Mutations in a minibinder against an OsmC family peroxiredoxin

Target, an OsmC family peroxiredoxin from Tissierellaceae: MLKEVEVVGNLIGNTAYKMNIDGHDIIIDTSVENGGNDLGPRPKALMLASLIGCTGIDVKMILDKMKVKIDDIQIKVRATATEEHPKVYTSFHVIYEFKGTDLDIRKIEKAVKLSQEKYCGVTAMLRMIGPVTHEIVIRNI

Starting minibinder: GEYEFEAEIARLVLSEDLSPEEREEQIEMARELAEELTDDGEEEISPEAVVELARYFRNDDAV

Here is the predicted structure of the unmutated complex.
Amino acid sequence: MLKEVEVVGNLIGNTAYKMNIDGHDIIIDTSVENGGNDLGPRPKALMLASLIGCTGIDVKMILDKMKVKIDDIQIKVRATATEEHPKVYTSFHVIYEFKGTDLDIRKIEKAVKLSQEKYCGVTAMLRMIGPVTHEIVIRNI
Amino acid sequence: GEYEFEAEIARLVLSEDLSPEEREEQIEMARELAEELTDDGEEEISPEAVVELARYFRNDDAV
């Protein structure tokens, strides 16, 4: 049986919307040149931010429990989009960069694989749109 | 060994306030995680850590 989830947004001015999600306020707006006030990010980019957050938290939780010491994690998502309107994302590429000393690459690969193949709900949802691929970059310091 | 690791997973999950269905799901997820994270024959993760990960992934609010 499916569970229902609700998020409520309120117009708080010209074109800006405010949502409270899990007790945290998020503001979305459009650019000044498009008639907004730039009070928050553009909506579509938040799909990419959601992917970063979902997979990044999975990976960090797994690596912490496996006691893998990492000095920094950076995640980039690159998406392709259609040229015509409505402009939609058609593919997503996730770049995980790990910095540290004597990084355990095998455990890092396991954590990323588990997130991408099984536990990241955002990855699973976006794969209904198009391919979600990834690469891992190791930076020894 | 392996029997002790899996027995500890079951014991830890049984100590949580879960419904029978939730308990069965969490045990299965924990066993799968254990297989993925310890399949080299090395002790890379504790039973407690595996159960905590399973709880995190089972929880809809986590991701």

The site lay on two helical stretches of the target. One carried I57, D58, M61, I62, K65 and M66, and the other R106, K107, K110, K113, L114, E117, K118 and Y119. At the start, binder helix 2 lay against target L114 and Y119, helix 3 covered the first stretch, and the acidic loop between them faced target R106 and K110. All structures and binding changes described here were computed, and none was measured.

1. L33D/L37E/A49M/Y56W underperformed the starting design in silico. The variant had no reliable pose, so only the old contacts were known. Binder L33 had rested on target Y119, L37 on target M66 and L114, A49 on target K65, and Y56 on target I57 and M61, with a hydrogen bond to target D58. Placing two carboxylates against largely nonpolar surface was a plausible cause, though the bulkier residues in helix 3 may have contributed.

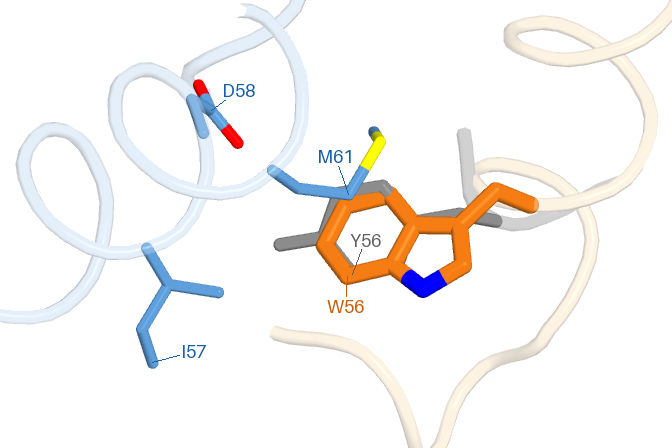
Binder Y56W beside target I57, D58 and M61, with the old side chain gray, the new one orange and target residues blue, as in all close-ups. Throughout, dashed lines are the polar contacts of just the one model drawn; some don't hold up in repeat predictions, and the text doesn't count them.

2. For L53D/V63L, the predicted effect was strongly negative, and the binder could not be placed with confidence. Binder L53 in helix 3 had sat against target M61, I62 and K65, while the terminal V63 touched target C54. Aspartate is short, charged and costly to strip of water, so it was a likelier culprit than the mild change at the terminus. The starting design remained the running best.

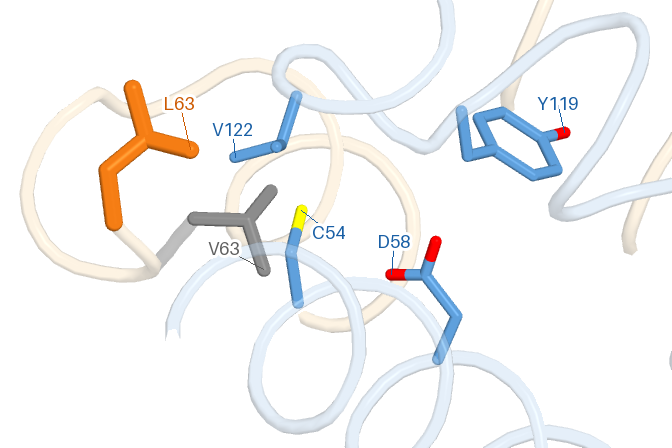
Binder V63L with target C54, D58, Y119 and V122.

3. E36F/Y56F came out ahead in the prediction and became the running best. Binder E36 in helix 2 had touched only target L114, whereas F36 reached target K110, K113 and L114. Lysines have long hydrocarbon stems, which probably let a ring settle between them and the leucine. Binder F56 kept target I57 and M61 but gave up the hydrogen bond to target D58. Elsewhere, binder L33 gained contact with target L114, and binder E42 lost its salt bridge to target R106. The wider coverage at position 36 could explain the gain, but neither mutation was tested alone.

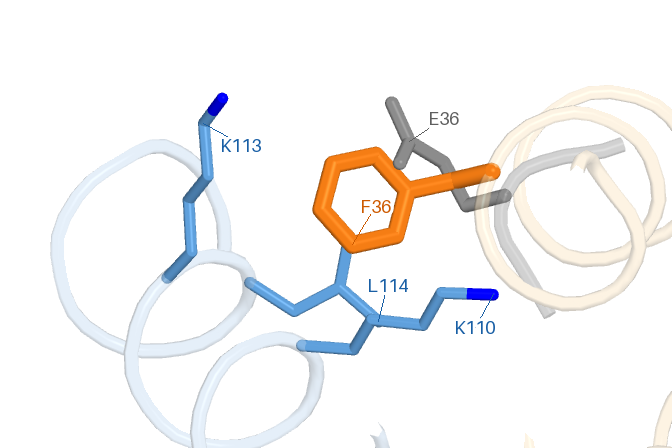
Binder E36F with target K110, K113 and L114.

4. L37I/D39E/D40E/L53Y was predicted to destabilize the complex severely, and no dependable pose emerged. In the running best, binder L37 lay on target M66 and L114, and its backbone hydrogen-bonded to target K110. Binder D39 and D40 formed salt bridges with target K110, and D40 also with target R106. The loop mutations preserved charge, so suspicion fell more on shape: isoleucine branches nearer the backbone than leucine, and tyrosine may have been too large for binder L53's place beside target M61, I62 and K65.

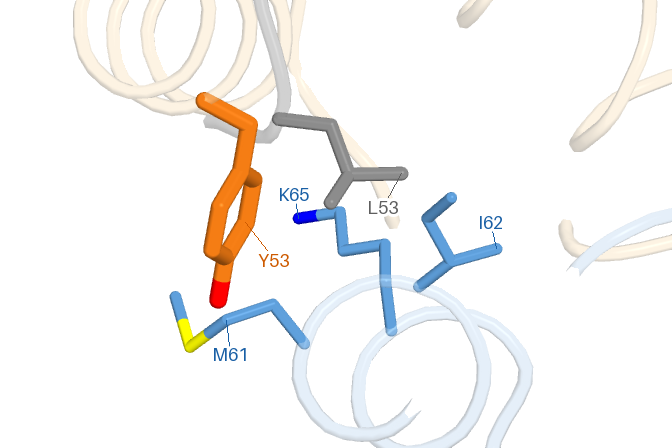
Binder L53Y with target M61, I62 and K65.

5. I45M/F56Y/F57R fell far behind the running best in the prediction, with its placement unresolved. Binder I45 in the loop had contacted target K65 and M66, and binder F57 in helix 3 had lain against target D58, I62 and Y119. F56Y merely restored a residue that the starting design had accommodated. Arginine at 57 could in principle have paired with target D58, but losing the ring against target I62 and Y119 may have mattered more.

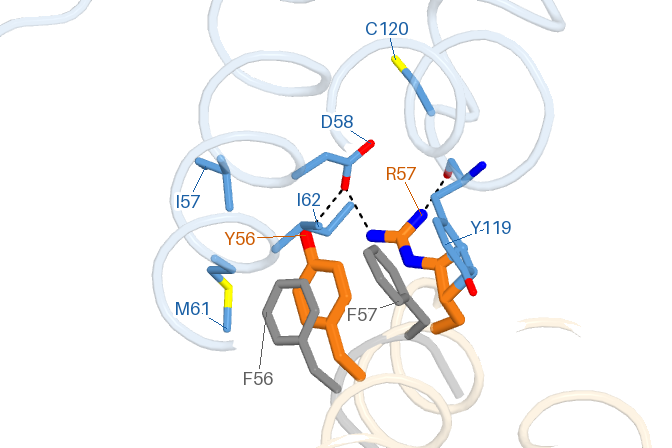
Binder F57R and F56Y with target I57, D58, M61, I62, Y119 and C120.

6. With F36Y/D60R, the predicted effect was neutral, and the running best stayed. Binder Y36 held target K113 and L114 but no longer touched K110. Binder R60 exchanged the aspartate's salt bridge with target K3 for one with target D58, and hydrogen-bonded to the backbone of target Y119. Meanwhile binder E44 lost a salt bridge to target K107, and binder V63 left target C54 and I57. The gains and losses may have cancelled.

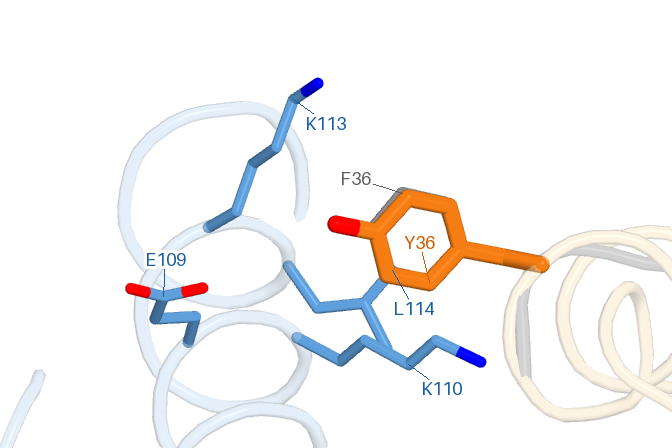
Binder F36Y with target E109, K110, K113 and L114.

7. D39A/V63R outperformed the running best in silico and replaced it. Binder A39 lost the aspartate's salt bridge to target K110, and binder D60 lost its own to target K3. At the terminus, binder R63 kept valine's contacts with target C54 and I57 while adding a salt bridge to target D58 and a hydrogen bond to the backbone of target Y119. Arginine's long stem and charged tip suited this mixed surface, which may have outweighed the lost pairs, though the two mutations were not separated.

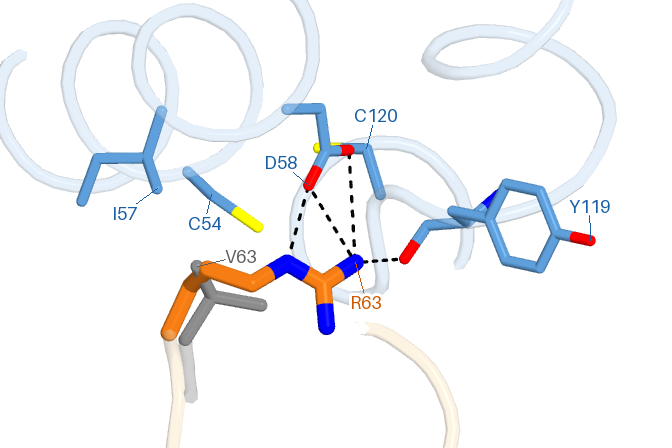
Binder V63R with target C54, I57, D58, Y119 and C120.

8. L33I/E44D/A49G was expected to help, and all three mutations were carried forward. Binder E44 had touched target K107 and paired with K110. The shorter D44 kept both, and added contact with target M66 and a salt bridge to target R106. Binder I33 retained target Y119 but lost L114, and binder G49 only grazed target K65. Nearby, binder F36 traded target K110 for K118, while binder L37 picked up target K110 and binder E42 picked up target R106. A closer seating of the loop against the basic patch was one plausible explanation.

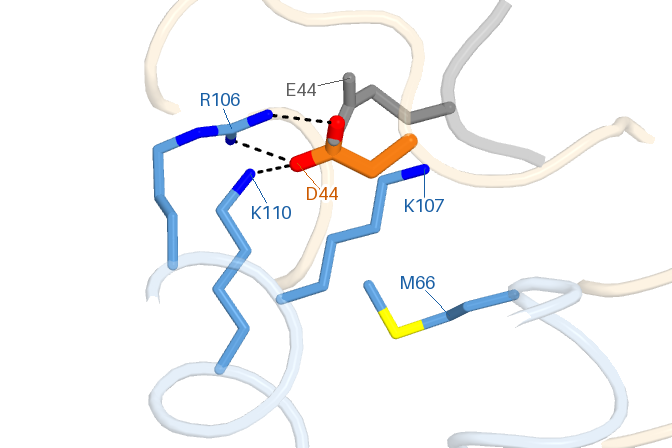
Binder E44D with target M66, R106, K107 and K110.

9. I33R/L37F underperformed badly in silico. Binder R33 still lay on target Y119 and added a hydrogen bond to it, but brought a positive charge close to target K118. Binder F37 kept target M66 and L114, yet lost both the side-chain contact and the backbone hydrogen bond with target K110. Binder M29 lost target Y119, binder F36 shifted from target K118 back to K110, and binder D44 gained packing on target K110. Charge repulsion and an oversized ring may both have unsettled helix 2.

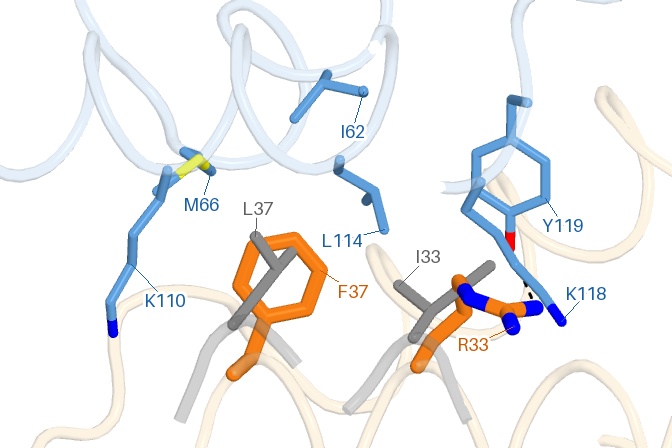
Binder L37F and I33R with target I62, M66, K110, L114, K118 and Y119.

10. The predicted effect of I33M/L37Y/F57K was sharply negative, and the pose was too uncertain to read. Three nonpolar contacts were altered at once: binder I33 on target Y119, binder L37 on target M66, K110 and L114, and binder F57 on target D58, I62 and Y119. As in variant 9, a ring at 37 accompanied a large loss, and as in variant 5, so did a positive charge at 57. Either could have been responsible.

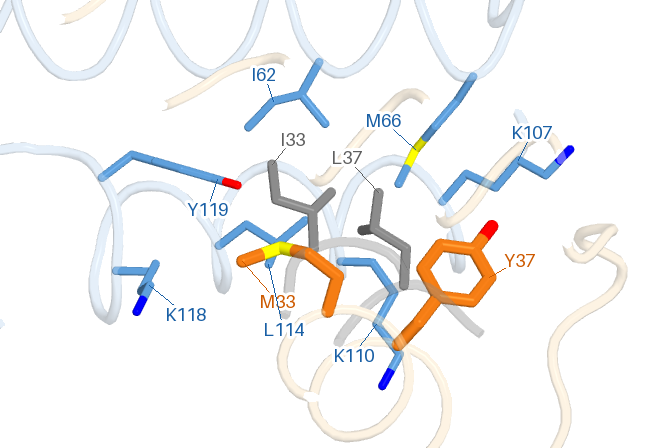
Binder L37Y and I33M with target I62, M66, K107, K110, L114, K118 and Y119.

11. T38E/L53Q was expected to hurt a great deal, and it yielded no trustworthy pose. Binder T38 in helix 2 had only brushed target K110, whereas binder L53 had full contact with target M61, I62 and K65. Glutamine is near leucine in size and uncharged, so the result suggested that polarity alone could be costly on this patch. A contribution from T38E was not excluded.

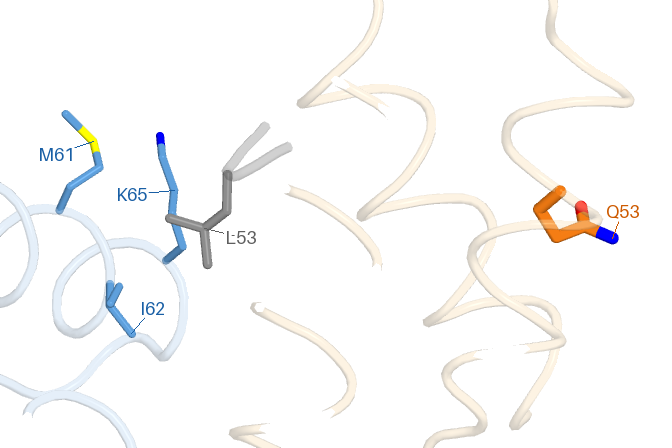
Binder L53Q, with the variant laid onto the earlier design's pose, beside target M61, I62 and K65.

12. E52Q/L53F came out well behind in the prediction, again without a settled pose. Binder E52 had lain along target K65 and formed a salt bridge with it, which a neutral glutamine could not do. Phenylalanine kept position 53 nonpolar but made it larger and more rigid. Together with the earlier variants at 53, this hinted that leucine's shape mattered as well as its hydrophobicity, although the lost charge at 52 confounded the comparison.

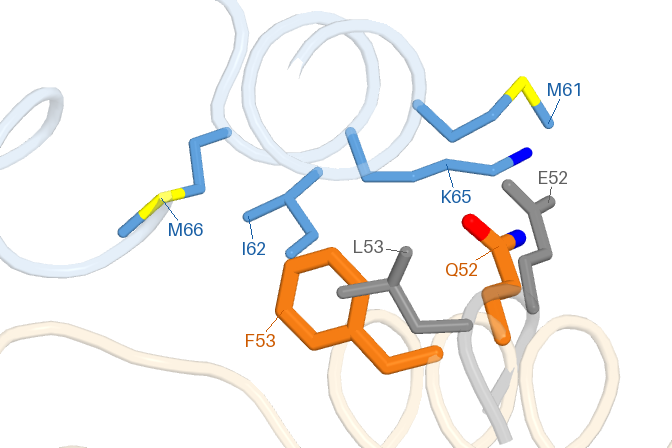
Binder L53F and E52Q with target M61, I62, K65 and M66.

13. F36W/L37M/D40E/E42R was predicted to be highly destabilizing to the complex, and its geometry remained uncertain. Binder F36 had covered target K113, L114 and K118, next to binder L37 on target M66, K110 and L114. In the loop, binder D40 had paired with target R106 and K110, and binder E42 had touched target R106. Arginine at 42 would have faced a like charge, and the reshaped helix 2 residues may have fitted poorly around target L114.

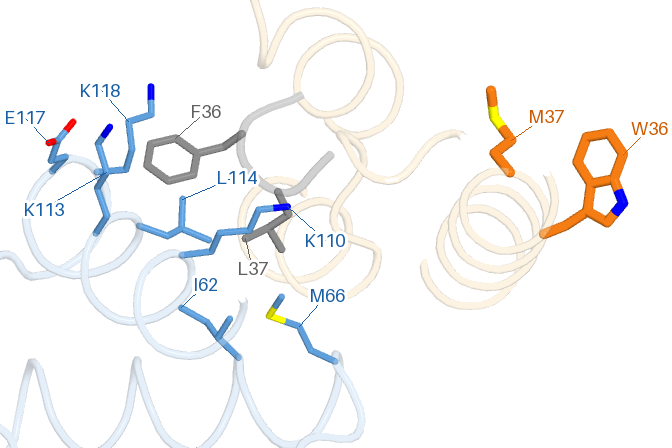
Binder F36W and L37M, with the variant laid onto the earlier design's pose, beside target I62, M66, K110, K113, L114, E117 and K118.

14. For I33V/E52I/F56Q, the predicted effect was negative. Binder V33 still touched target Y119. Binder I52 stayed on target K65 without the salt bridge, and binder Q56 kept target M61 but lost target I57. Binder E32 gained packing on target K118 and a hydrogen bond to target Y119, and binder L37 reached target I62. These additions apparently did not make up for the charge pair and ring removed from helix 3.

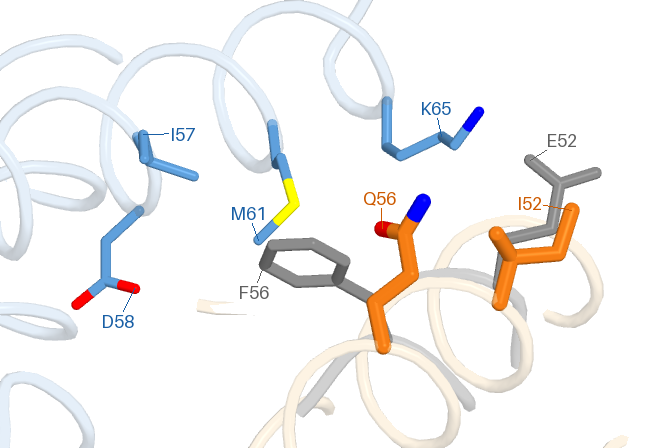
Binder F56Q and E52I with target I57, D58, M61 and K65.

15. E42V/F57Q fared far worse than the running best in silico and could not be positioned reliably. Binder E42 had only touched target R106, while binder F57 spanned target D58, I62 and Y119 and so linked the two stretches of the site. Arginine, lysine and now glutamine at 57 had each accompanied a large loss. The missing ring was the simplest common explanation, though each came with other mutations.

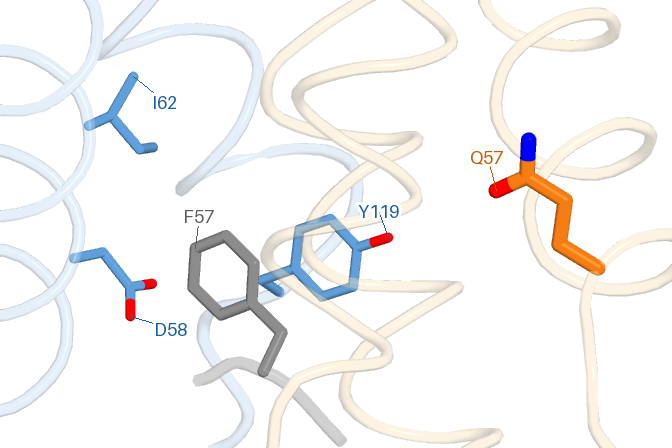
Binder F57Q, with the variant laid onto the earlier design's pose, beside target D58, I62 and Y119.

16. R31M/T38N/E52D/D61R was predicted to stabilize the complex and became the running best. Binder D52 kept both the packing and the salt bridge with target K65. Binder positions 31 and 61 had no lasting target contact before or after, N38 lost threonine's glancing touch on target K110, and binder E42 left target R106. The contacts did not explain the improvement.

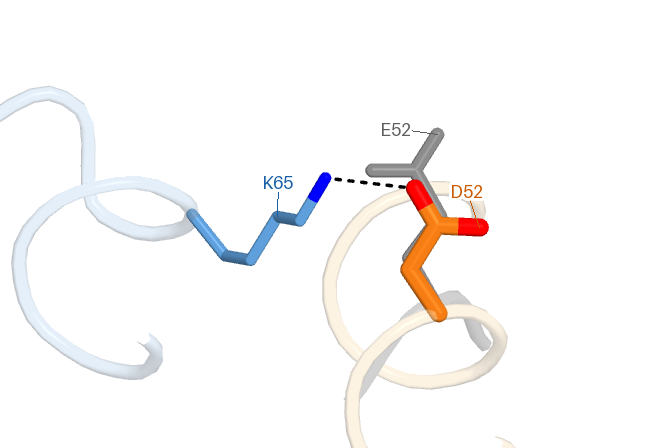
Binder E52D with target K65.

17. E32D/R58Y made essentially no difference in the prediction and was not kept. Binder E32 in helix 2 had formed a salt bridge with target K118, which the shorter D32 did not maintain. Binder position 58 in helix 3 had no persistent target contact as either residue. The salt bridge seemed to contribute little, as is common for pairs exposed to water.

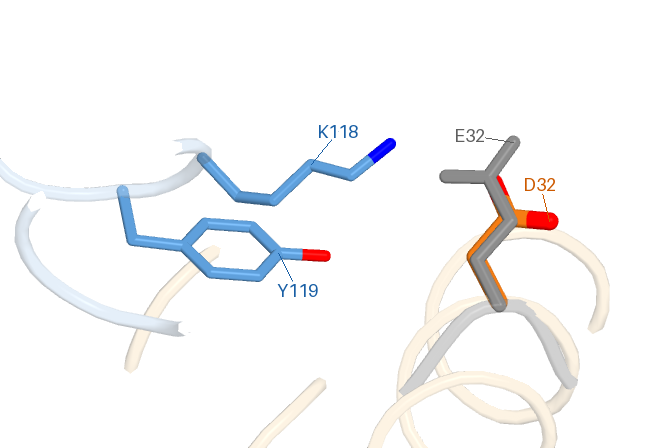
Binder E32D with target K118 and Y119.

18. D52W/F56A/D60K/R63F was expected to hurt substantially, and no credible pose was found. Binder D60 and R63 had no stable target contacts in the running best, R63 having lost those seen in variant 7. The likelier causes were therefore the other two mutations. Tryptophan removed binder D52's charge pairing with target K65, and alanine removed the binder ring that had covered target I57 and M61.

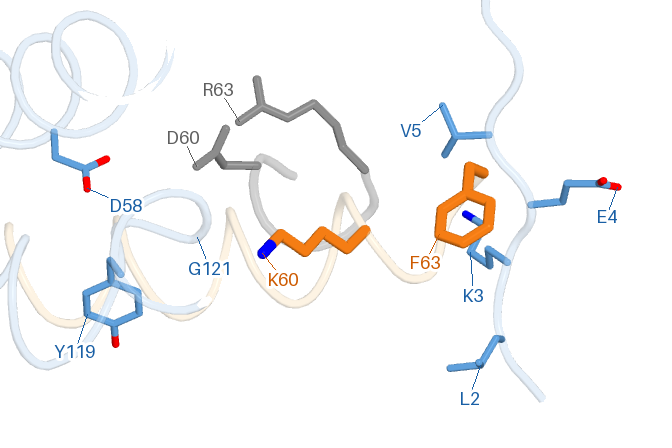
Binder R63F and D60K, with the variant laid onto the earlier design's pose, beside target L2, K3, E4, V5, D58, Y119 and G121.

19. A7Q/E32D came out level with the running best in the prediction, so neither mutation was adopted. Binder position 7 in helix 1 had no steady contact with the target either way. Binder D32 again lacked the salt bridge to target K118. Two neutral results with different accompanying mutations strengthened the inference that this pair was dispensable.

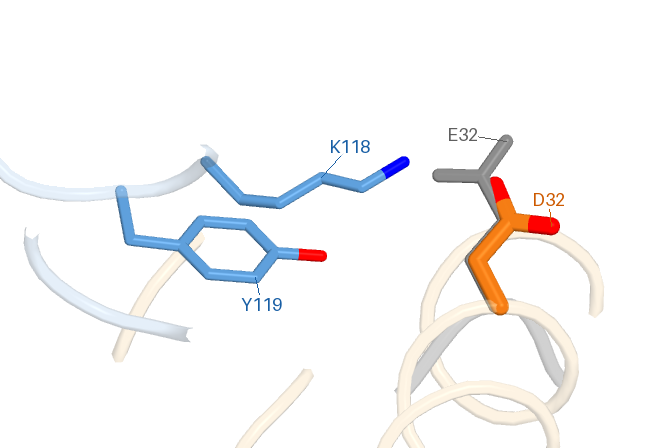
Binder E32D beside target K118 and Y119.

The best design overall was variant 16, which carried R31M/L33I/E36F/T38N/D39A/E44D/A49G/E52D/Y56F/D61R/V63R. It far outperformed the starting design in silico, and its interface was predicted with confidence.

Final minibinder: GEYEFEAEIARLVLSEDLSPEEREEQIEMAMEIAEFLNADGEEDISPEGVVDLARFFRNDRAR

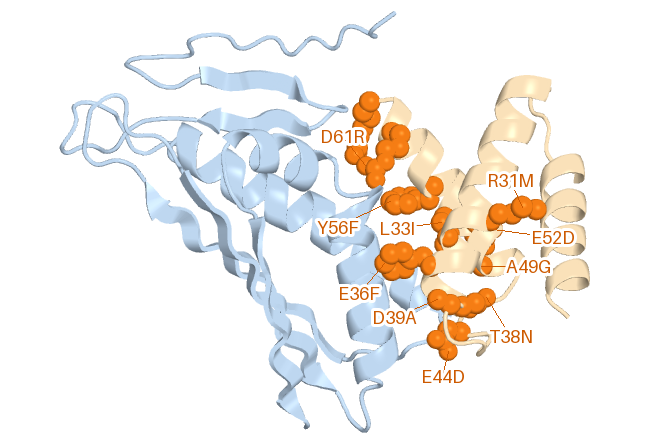
The whole final complex, with the target pale blue, the binder pale orange and the side chains that differ from the start as orange spheres.

The predictions favored a nonpolar core built on binder L37, L53 and F57, with the caveat that no mutation was tested alone. L37 covered target I62, M66, K110 and L114, L53 covered target M61, I62 and K65, and F57 reached target D58, I62 and Y119. Every variant that replaced one of these three fell behind, even with another hydrophobic residue at 37 or 53. Around that core, the predictions favored phenylalanine at binder 36 over target K113 and L114, with tyrosine tolerated, and phenylalanine at binder 56 over target I57 and M61. Nonpolar binder M29 and I33 on target Y119, and binder I45 on target K65 and M66, completed the packing.

At the basic rim, the predictions favored aspartates, at binder 40 and 44 for target R106 and K110 and at binder 52 for target K65. The salt bridges from binder 32 and 39 appeared expendable. The changes to avoid, on the computed evidence, were polar or charged residues in the core, rings at binder 37 or 53, loss of the ring at binder 56 or the acid at binder 52, and positive charges facing target R106 or K118.